The starting design is an 85-residue helical minibinder that sits against the helices of its target, a SigE family RNA polymerase sigma factor from Actinomycetes.

Starting design: MRRREYFSRFERLFFVRIFERLYDTYADFMSDEDKRRFRELRRMLVEGEDVVEAGRELYRLMFRVARRAAGDDGSSGAGAALLRR

Target: MRDETGFEEYVAARWSTFSRLALLLTASETAAQDLVQVTLEKAYVAWPRISAMEAPDAYVRRIMVNTLISTRRRAWQRHEVPSADPPDTGTPSPEQVLVDRELLWPLVCALPPRQRAVVVLRYYEDLSEREIADVLGCSAGTVKSTAHDAMQALRRSVAAIPTTGGVQR

Predicted structure:
Amino acid sequence: MRDETGFEEYVAARWSTFSRLALLLTASETAAQDLVQVTLEKAYVAWPRISAMEAPDAYVRRIMVNTLISTRRRAWQRHEVPSADPPDTGTPSPEQVLVDRELLWPLVCALPPRQRAVVVLRYYEDLSEREIADVLGCSAGTVKSTAHDAMQALRRSVAAIPTTGGVQR
Amino acid sequence: MRRREYFSRFERLFFVRIFERLYDTYADFMSDEDKRRFRELRRMLVEGEDVVEAGRELYRLMFRVARRAAGDDGSSGAGAALLRR
């Protein structure tokens, strides 16, 4: 018997996790909507396997990231550089930046796609460098260097935030 | 990394748009009561009130409506119907 109700309850219980992850990974509302849709479609097809797992969330996360990689294969190979940060004048701790999600979101969105994926998976999804390497299909050394580059880019971006421009939200 | 259970305004508005797309797809199969419940839950997302639970209730509502639209066949299910765009 197909477990339609089980799938529906799983999606209802996890919707915010999938939606947030998709938005963080793509930095685009339209791309995120498409990514969620495709991920849930694939999870539906794989539901008999997923429902029997100890860690179904990890498997669905892998579906989402693999879907993203296959959609953006060429962009990831080109090593995009979207941020043109102002000069450094002193930088808050990167850990403080990552804790304050309202401050961080625009800065993470400005990262190149691979750097953004590494930051999101490491700091929002709490994956190890090895787990990230497995998900992204690269070496742990590549993950480590990509994370280093991403943290440097974030430090430059934080240093560029106007002190008088601390905007309330 | 510290784990935060809050959602930024940007994230919440993105969530609203996901559900509004489902609403637009299935509005013809929603009763007035369904539409009223959708609006209440949507307001909760916008204002940041019980976001996870509000979205859970929104998905449950939309799965029920999609099942109604699909004729409740069981083989295709509401999950398949919702995901076929």

The binder's first helix lays aromatic side chains across target Trp15, Ser19 and Leu23. Its third helix follows the target from Glu8 to Trp15, and its fourth reaches target Tyr44. All structures and effects on binding here are a prediction model's best guesses, not measurements. Each candidate is made from the parent, the best design so far.

The first candidate combines M1L, F10R and I18M. Binder Met1 has no steady contact, Phe10 rests against target Leu23, Glu29 and Trp105, and Ile18 grazes target Ser19 and Gln33. Seemingly, its predicted affinity is far lower than the parent's. No reliable pose emerges. A charge in that largely hydrophobic patch is a plausible cause, though F10R is not tested alone.

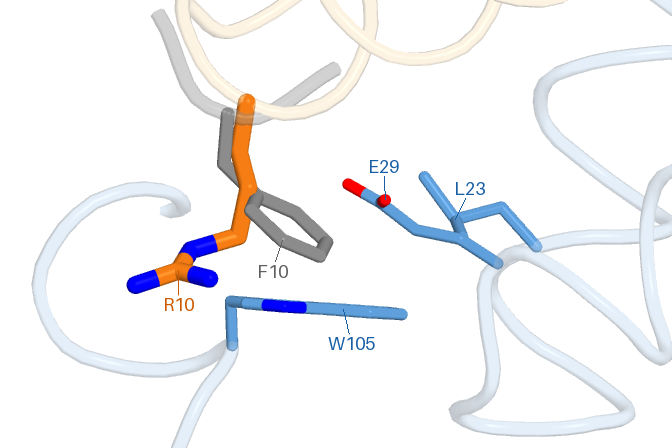
F10R on the parent's pose, with the old side chain gray, the new one orange, and target Leu23, Glu29 and Trp105 blue. Here and below, any dashes link polar atoms that lie close in one sampled model; the text follows the consensus of the predictions, so the two can differ.

Next come M1R, R2E and V52Y. Binder Met1 and Arg2 lack steady partners, while Val52 hydrogen-bonds through its backbone to target Trp15. The short version: likely no change in predicted binding, so the parent stays. Tyr52 keeps that bond, leans on target Ala13 and hydrogen-bonds to its backbone, without evident benefit.

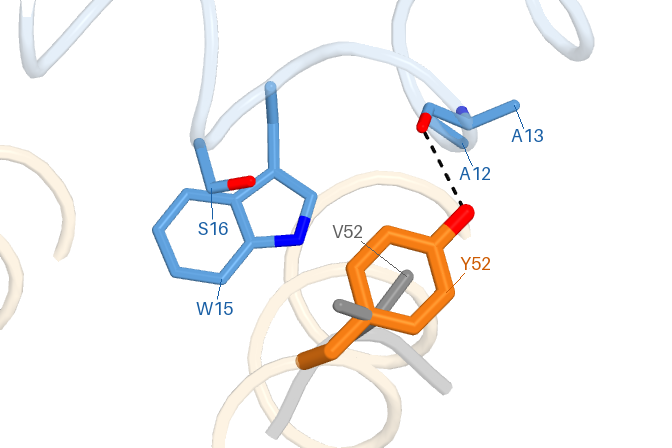
V52Y beside target Ala12, Ala13, Trp15 and Ser16.

R21Q, Y59W and F63Y arrive together. Binder Arg21 hydrogen-bonds to target Gln33, Tyr59 covers target Val11, Ala12 and Trp15, and Phe63 meets target Glu8 and Val11. Due to these mutations, the modelled interaction is severely undermined. The binder cannot be placed with confidence. The larger rings may crowd the third helix's contact face, but the three effects cannot be separated.

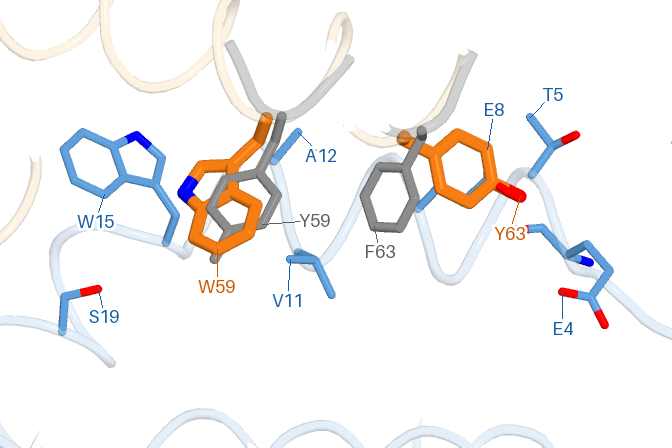
Y59W and F63Y on the parent's pose, near target Glu8, Val11, Ala12 and Trp15.

F14L is paired with S75E. Binder Phe14 nestles among target Ser19, Leu23, Glu29 and Ala32, whereas Ser75 lies in a loop without a lasting contact. The pair seems to diminish predicted affinity sharply. The pose is uncertain. Leucine may be too small for the ring's site, although the added charge could also matter.

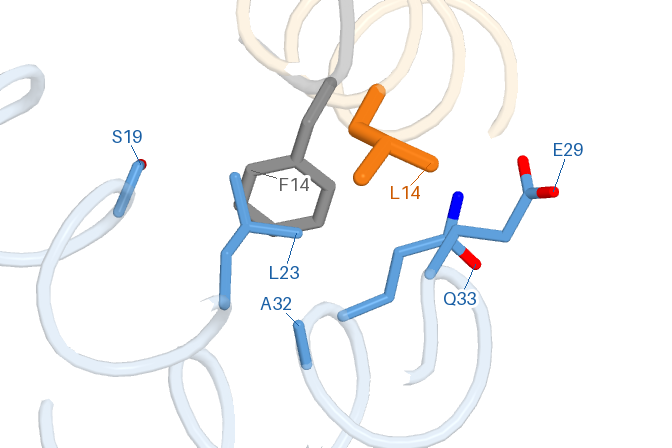
F14L among target Ser19, Leu23, Glu29 and Ala32.

A80L enlarges a fourth-helix alanine that touches target Tyr44. This candidate's computed affinity is seemingly about the same as the parent's, and the mutation is not kept. Leu80 also reaches target Glu41, but the extra aliphatic surface apparently adds little.

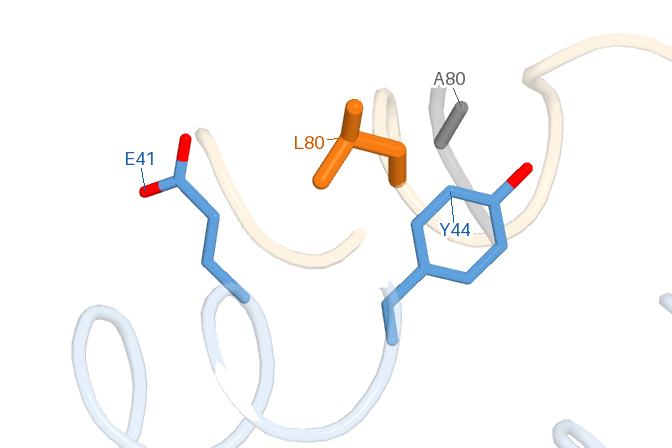
A80L beside target Glu41 and Tyr44.

F14R replaces the ring lying between target Ser19, Leu23, Glu29 and Ala32. In short, the prediction is likely worse binding. The binder adopts a different pose, with Arg14 against target Tyr44, which suggests that the original site suits a flat, nonpolar ring better than a flexible, charged chain.

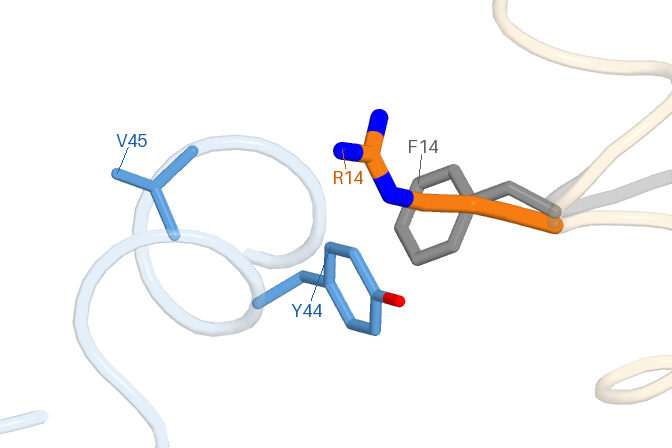
F14R near target Tyr44 and Val45, with the parent laid onto the new pose.

F7T changes a residue in the binder's opening loop that lies against target Ser16 and Arg20. Due to F7T, the predicted interaction is badly undermined. No dependable pose remains. Short, branched threonine probably cannot cover the arginine's long side chain as a ring does.

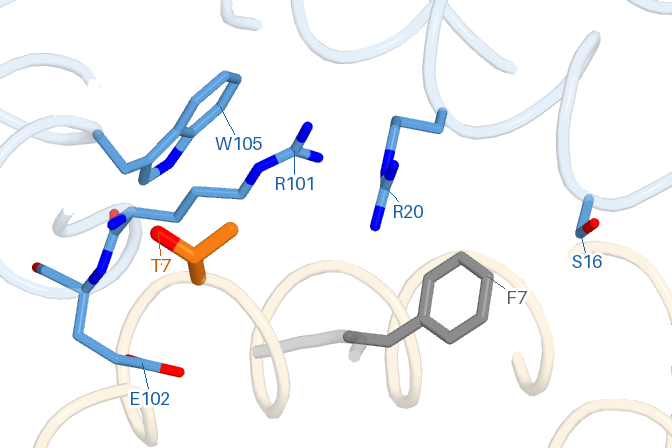
F7T on the parent's pose, near target Ser16 and Arg20.

V51P alters a third-helix valine in contact with target Trp15. It seems to diminish modelled affinity greatly. The binder's placement is unresolved. Proline lacks a backbone NH and restricts the chain, so it may distort this end of the helix.

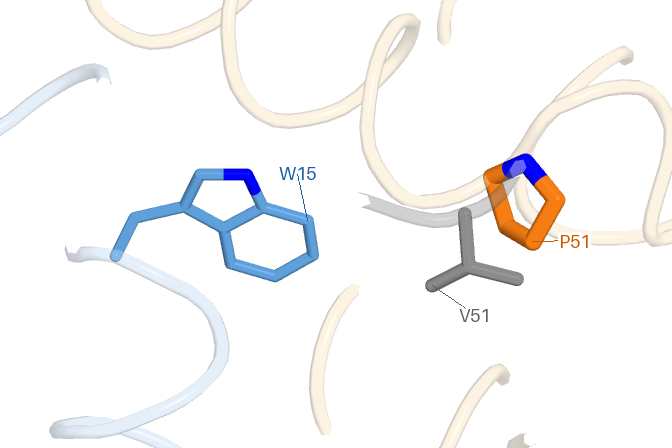
V51P beside target Trp15.

G55M and L82R change two lightly engaged positions: binder Gly55 brushes target Trp15, and Leu82 brushes target Gln37. Compared with the parent's, the expected affinity is far lower. There is no trustworthy pose. Glycine may leave room for the tryptophan that methionine takes away, though L82R could share the responsibility.

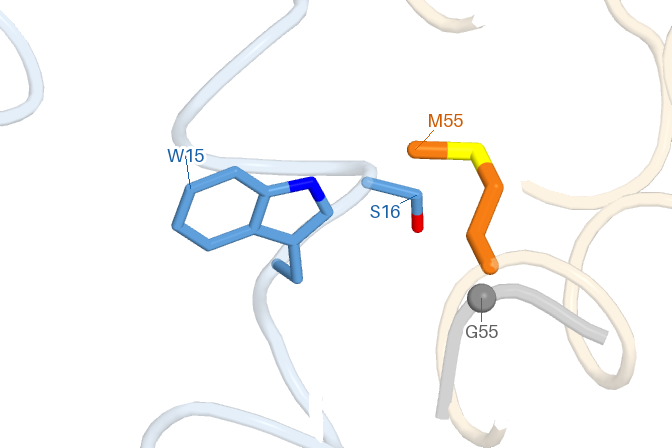
G55M beside target Trp15 and Ser16.

F15L trims a first-helix ring that contacts target Trp15, Ser19 and Arg20. The short version for F15L: likely better binding in the model, and this candidate becomes the parent. The pose shifts, putting Leu15 against target Ser16. Binder Arg4 and Arg9 gain backbone hydrogen bonds to target Arg20 and Glu102 respectively, and binder Phe7 reaches target Thr17. Binder Glu11 loses its salt bridge to target Arg20, and Val51 and Val52 let go of target Trp15. The smaller side chain may let the binder settle into a better overall fit.

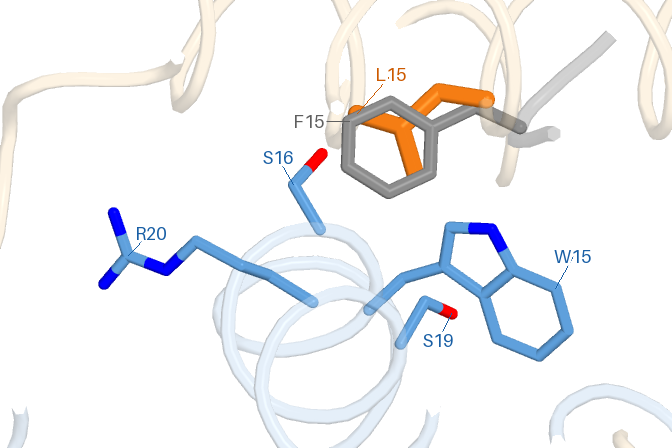
F15L among target Trp15, Ser16, Ser19 and Arg20.

R4K swaps the loop arginine that now makes a backbone hydrogen bond to target Arg20. With R4K, the computed interaction is essentially undisturbed, and the parent is retained. Lys4 keeps the bond and also touches target Glu125. Preserving both the charge and the backbone contact presumably makes the exchange neutral.

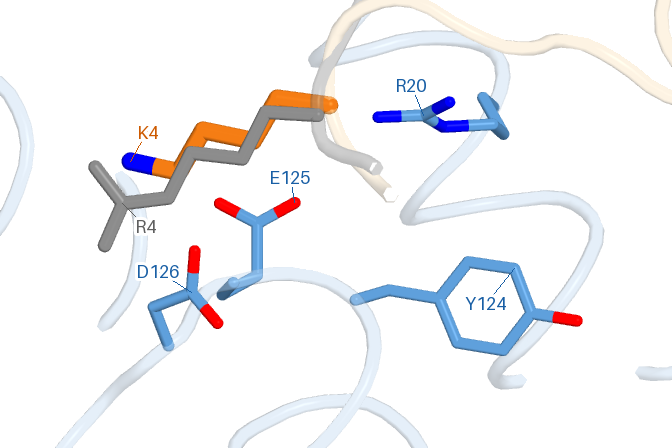
R4K near target Arg20, Tyr124, Glu125 and Asp126.

R17M replaces the first-helix arginine that forms a salt bridge with target Glu29. It seems to cut predicted affinity steeply. No convincing pose is found. Methionine is long but uncharged, so the charge pair is probably what matters here.

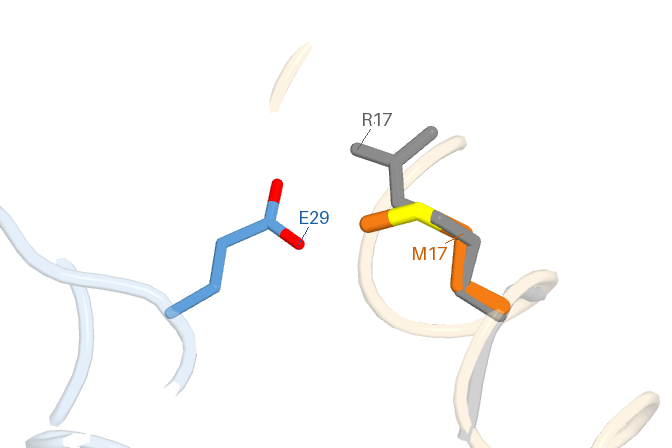
R17M on the parent's pose, beside target Glu29.

L83I changes a fourth-helix leucine that, in this parent, touches target Trp15 and Gln37. Seemingly, modelled affinity is about the same, so leucine stays. Ile83 contacts target Gln37 and Leu40, perhaps trading one hydrophobic neighbour for another of similar value.

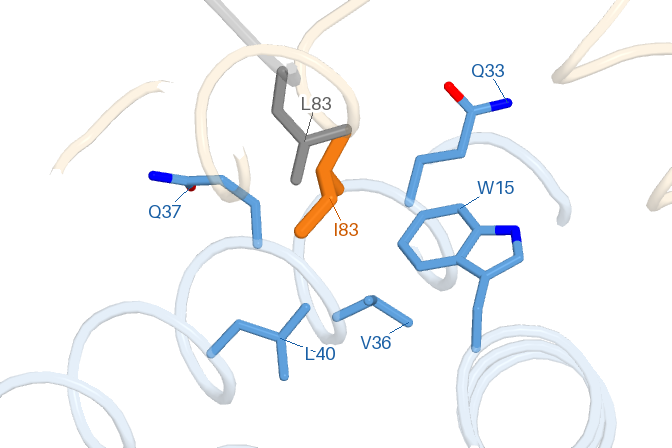
L83I near target Trp15, Gln37 and Leu40.

R56S comes with A80Y. Binder Arg56 lies across target Ala12 and Ala13, while Ala80 has no steady partner in this parent. The short version for the pair: likely better predicted binding, and both are carried forward. Ser56 hydrogen-bonds to the backbone of target Ala12, and Tyr80 settles among target Phe7, Leu40, Glu41 and Tyr44. Binder Arg60 also gains contact with target Ala12, and Arg84 replaces Leu83 against target Gln37. The ring plausibly fills a patch that alanine leaves open, but either mutation could supply the gain.

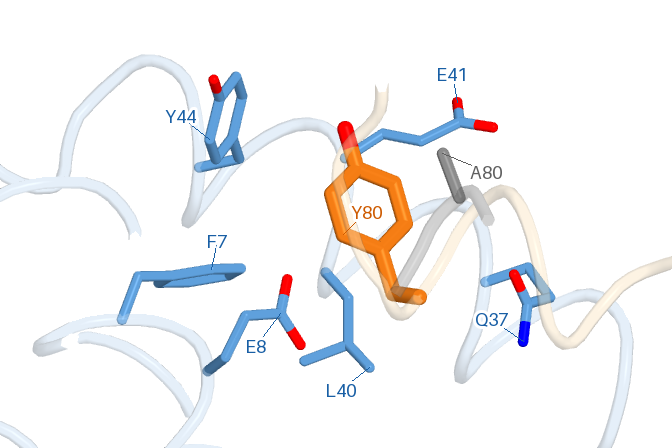
A80Y among target Phe7, Leu40, Glu41 and Tyr44.

F7I revisits binder Phe7, now resting on target Ser16, Thr17 and Arg20. Due to F7I, the interaction is predicted to be severely undermined. The model offers no firm pose. Taken with F7T, this suggests that hydrophobicity alone is insufficient: the site may need a ring, or may not tolerate branching close to the backbone.

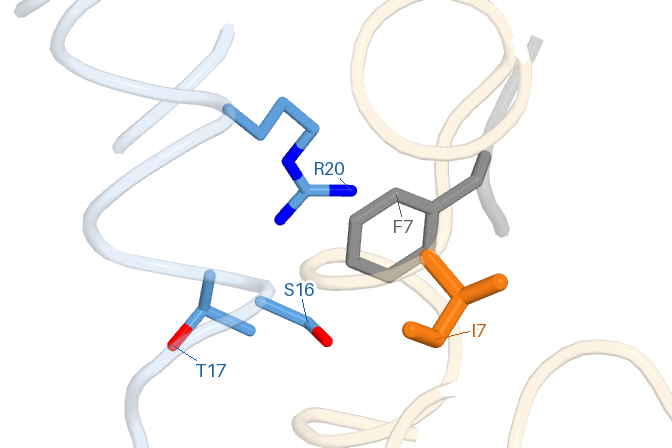
F7I on the parent's pose, near target Ser16, Thr17 and Arg20.

Another candidate joins F7I to Y80R, replacing both the ring on target Ser16, Thr17 and Arg20 and the ring on target Phe7, Leu40, Glu41 and Tyr44. The combination seems to diminish computed affinity drastically. The pose is again unreliable. Since F7I alone is so damaging, this says little about arginine at position 80.

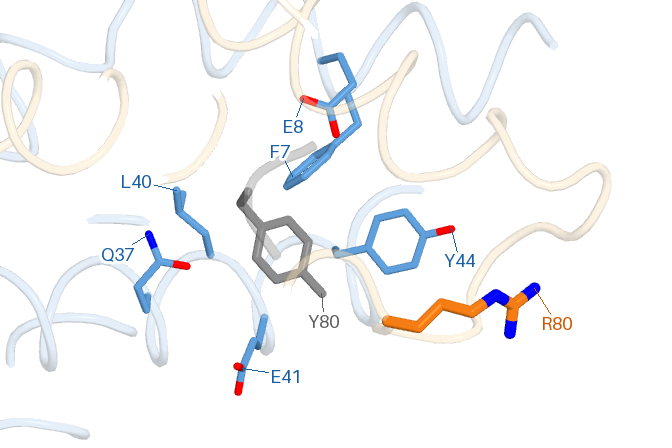
Y80R on the parent's pose, near target Phe7, Leu40, Glu41 and Tyr44.

I18W, R21Q and A78L are made together. Binder Ile18 touches target Gln33, Arg21 hydrogen-bonds to that same glutamine, and Ala78 meets target Tyr44. Seemingly, this candidate's predicted affinity is higher than the parent's, and all three mutations are kept. Trp18 spans target Trp15, Gln33 and Val36, Gln21 preserves the hydrogen bond, and Leu78 has no lasting contact. The broad indole ring is the most plausible contributor, although no candidate isolates it.

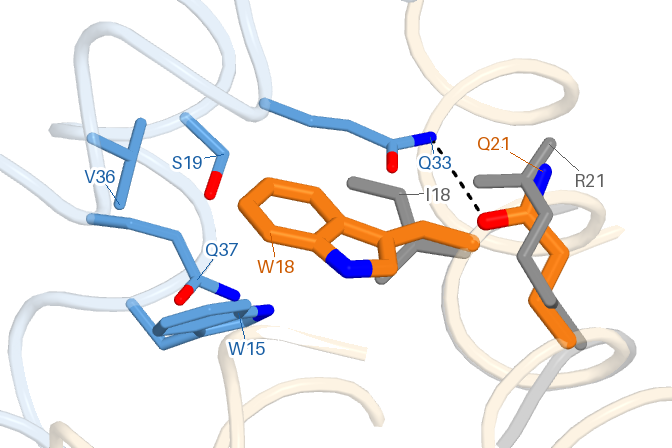
I18W and R21Q near target Trp15, Gln33 and Val36.

This last candidate is the best overall. It carries F15L, I18W, R21Q, R56S, A78L and A80Y, has a confidently modelled interface, and is predicted to bind far better than the starting design.

Final design: MRRREYFSRFERLFLVRWFEQLYDTYADFMSDEDKRRFRELRRMLVEGEDVVEAGSELYRLMFRVARRAAGDDGSSGLGYALLRR

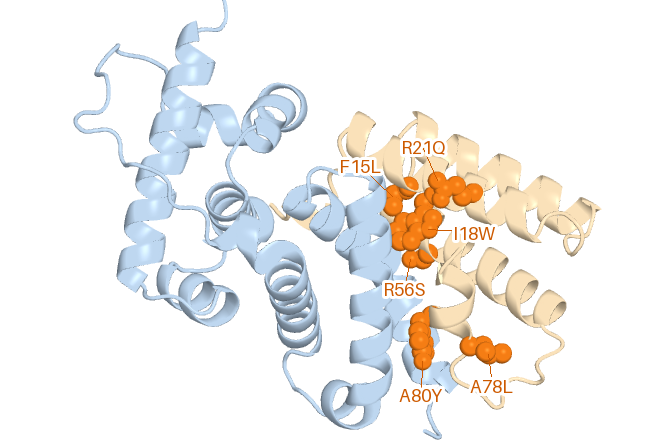
The final complex, with the target pale blue, the binder pale orange, and side chains that differ from the start as orange spheres.

Against this target, the predictions favor an aromatic core flanked by polar contacts. Binder Phe7 on target Ser16, Thr17 and Arg20, Phe14 by target Leu23 and Ala32, and positively charged Arg17 opposite target Glu29 each have support from single mutations. So does leucine over phenylalanine at binder position 15. Combined mutations lend less direct support to binder Phe10 by target Leu23 and Trp105, Trp18 by target Trp15 and Val36, and Tyr80 by target Leu40 and Tyr44. The same holds for a small polar residue at binder position 56, and for keeping Tyr59 and Phe63 along the target's Glu8 to Trp15 stretch.

The predictions disfavor replacing the rings at binder positions 7 and 14, removing the charge at 17 and putting proline at 51. More tentatively, they argue against a charge at 10 and extra bulk at 55, 59 or 63.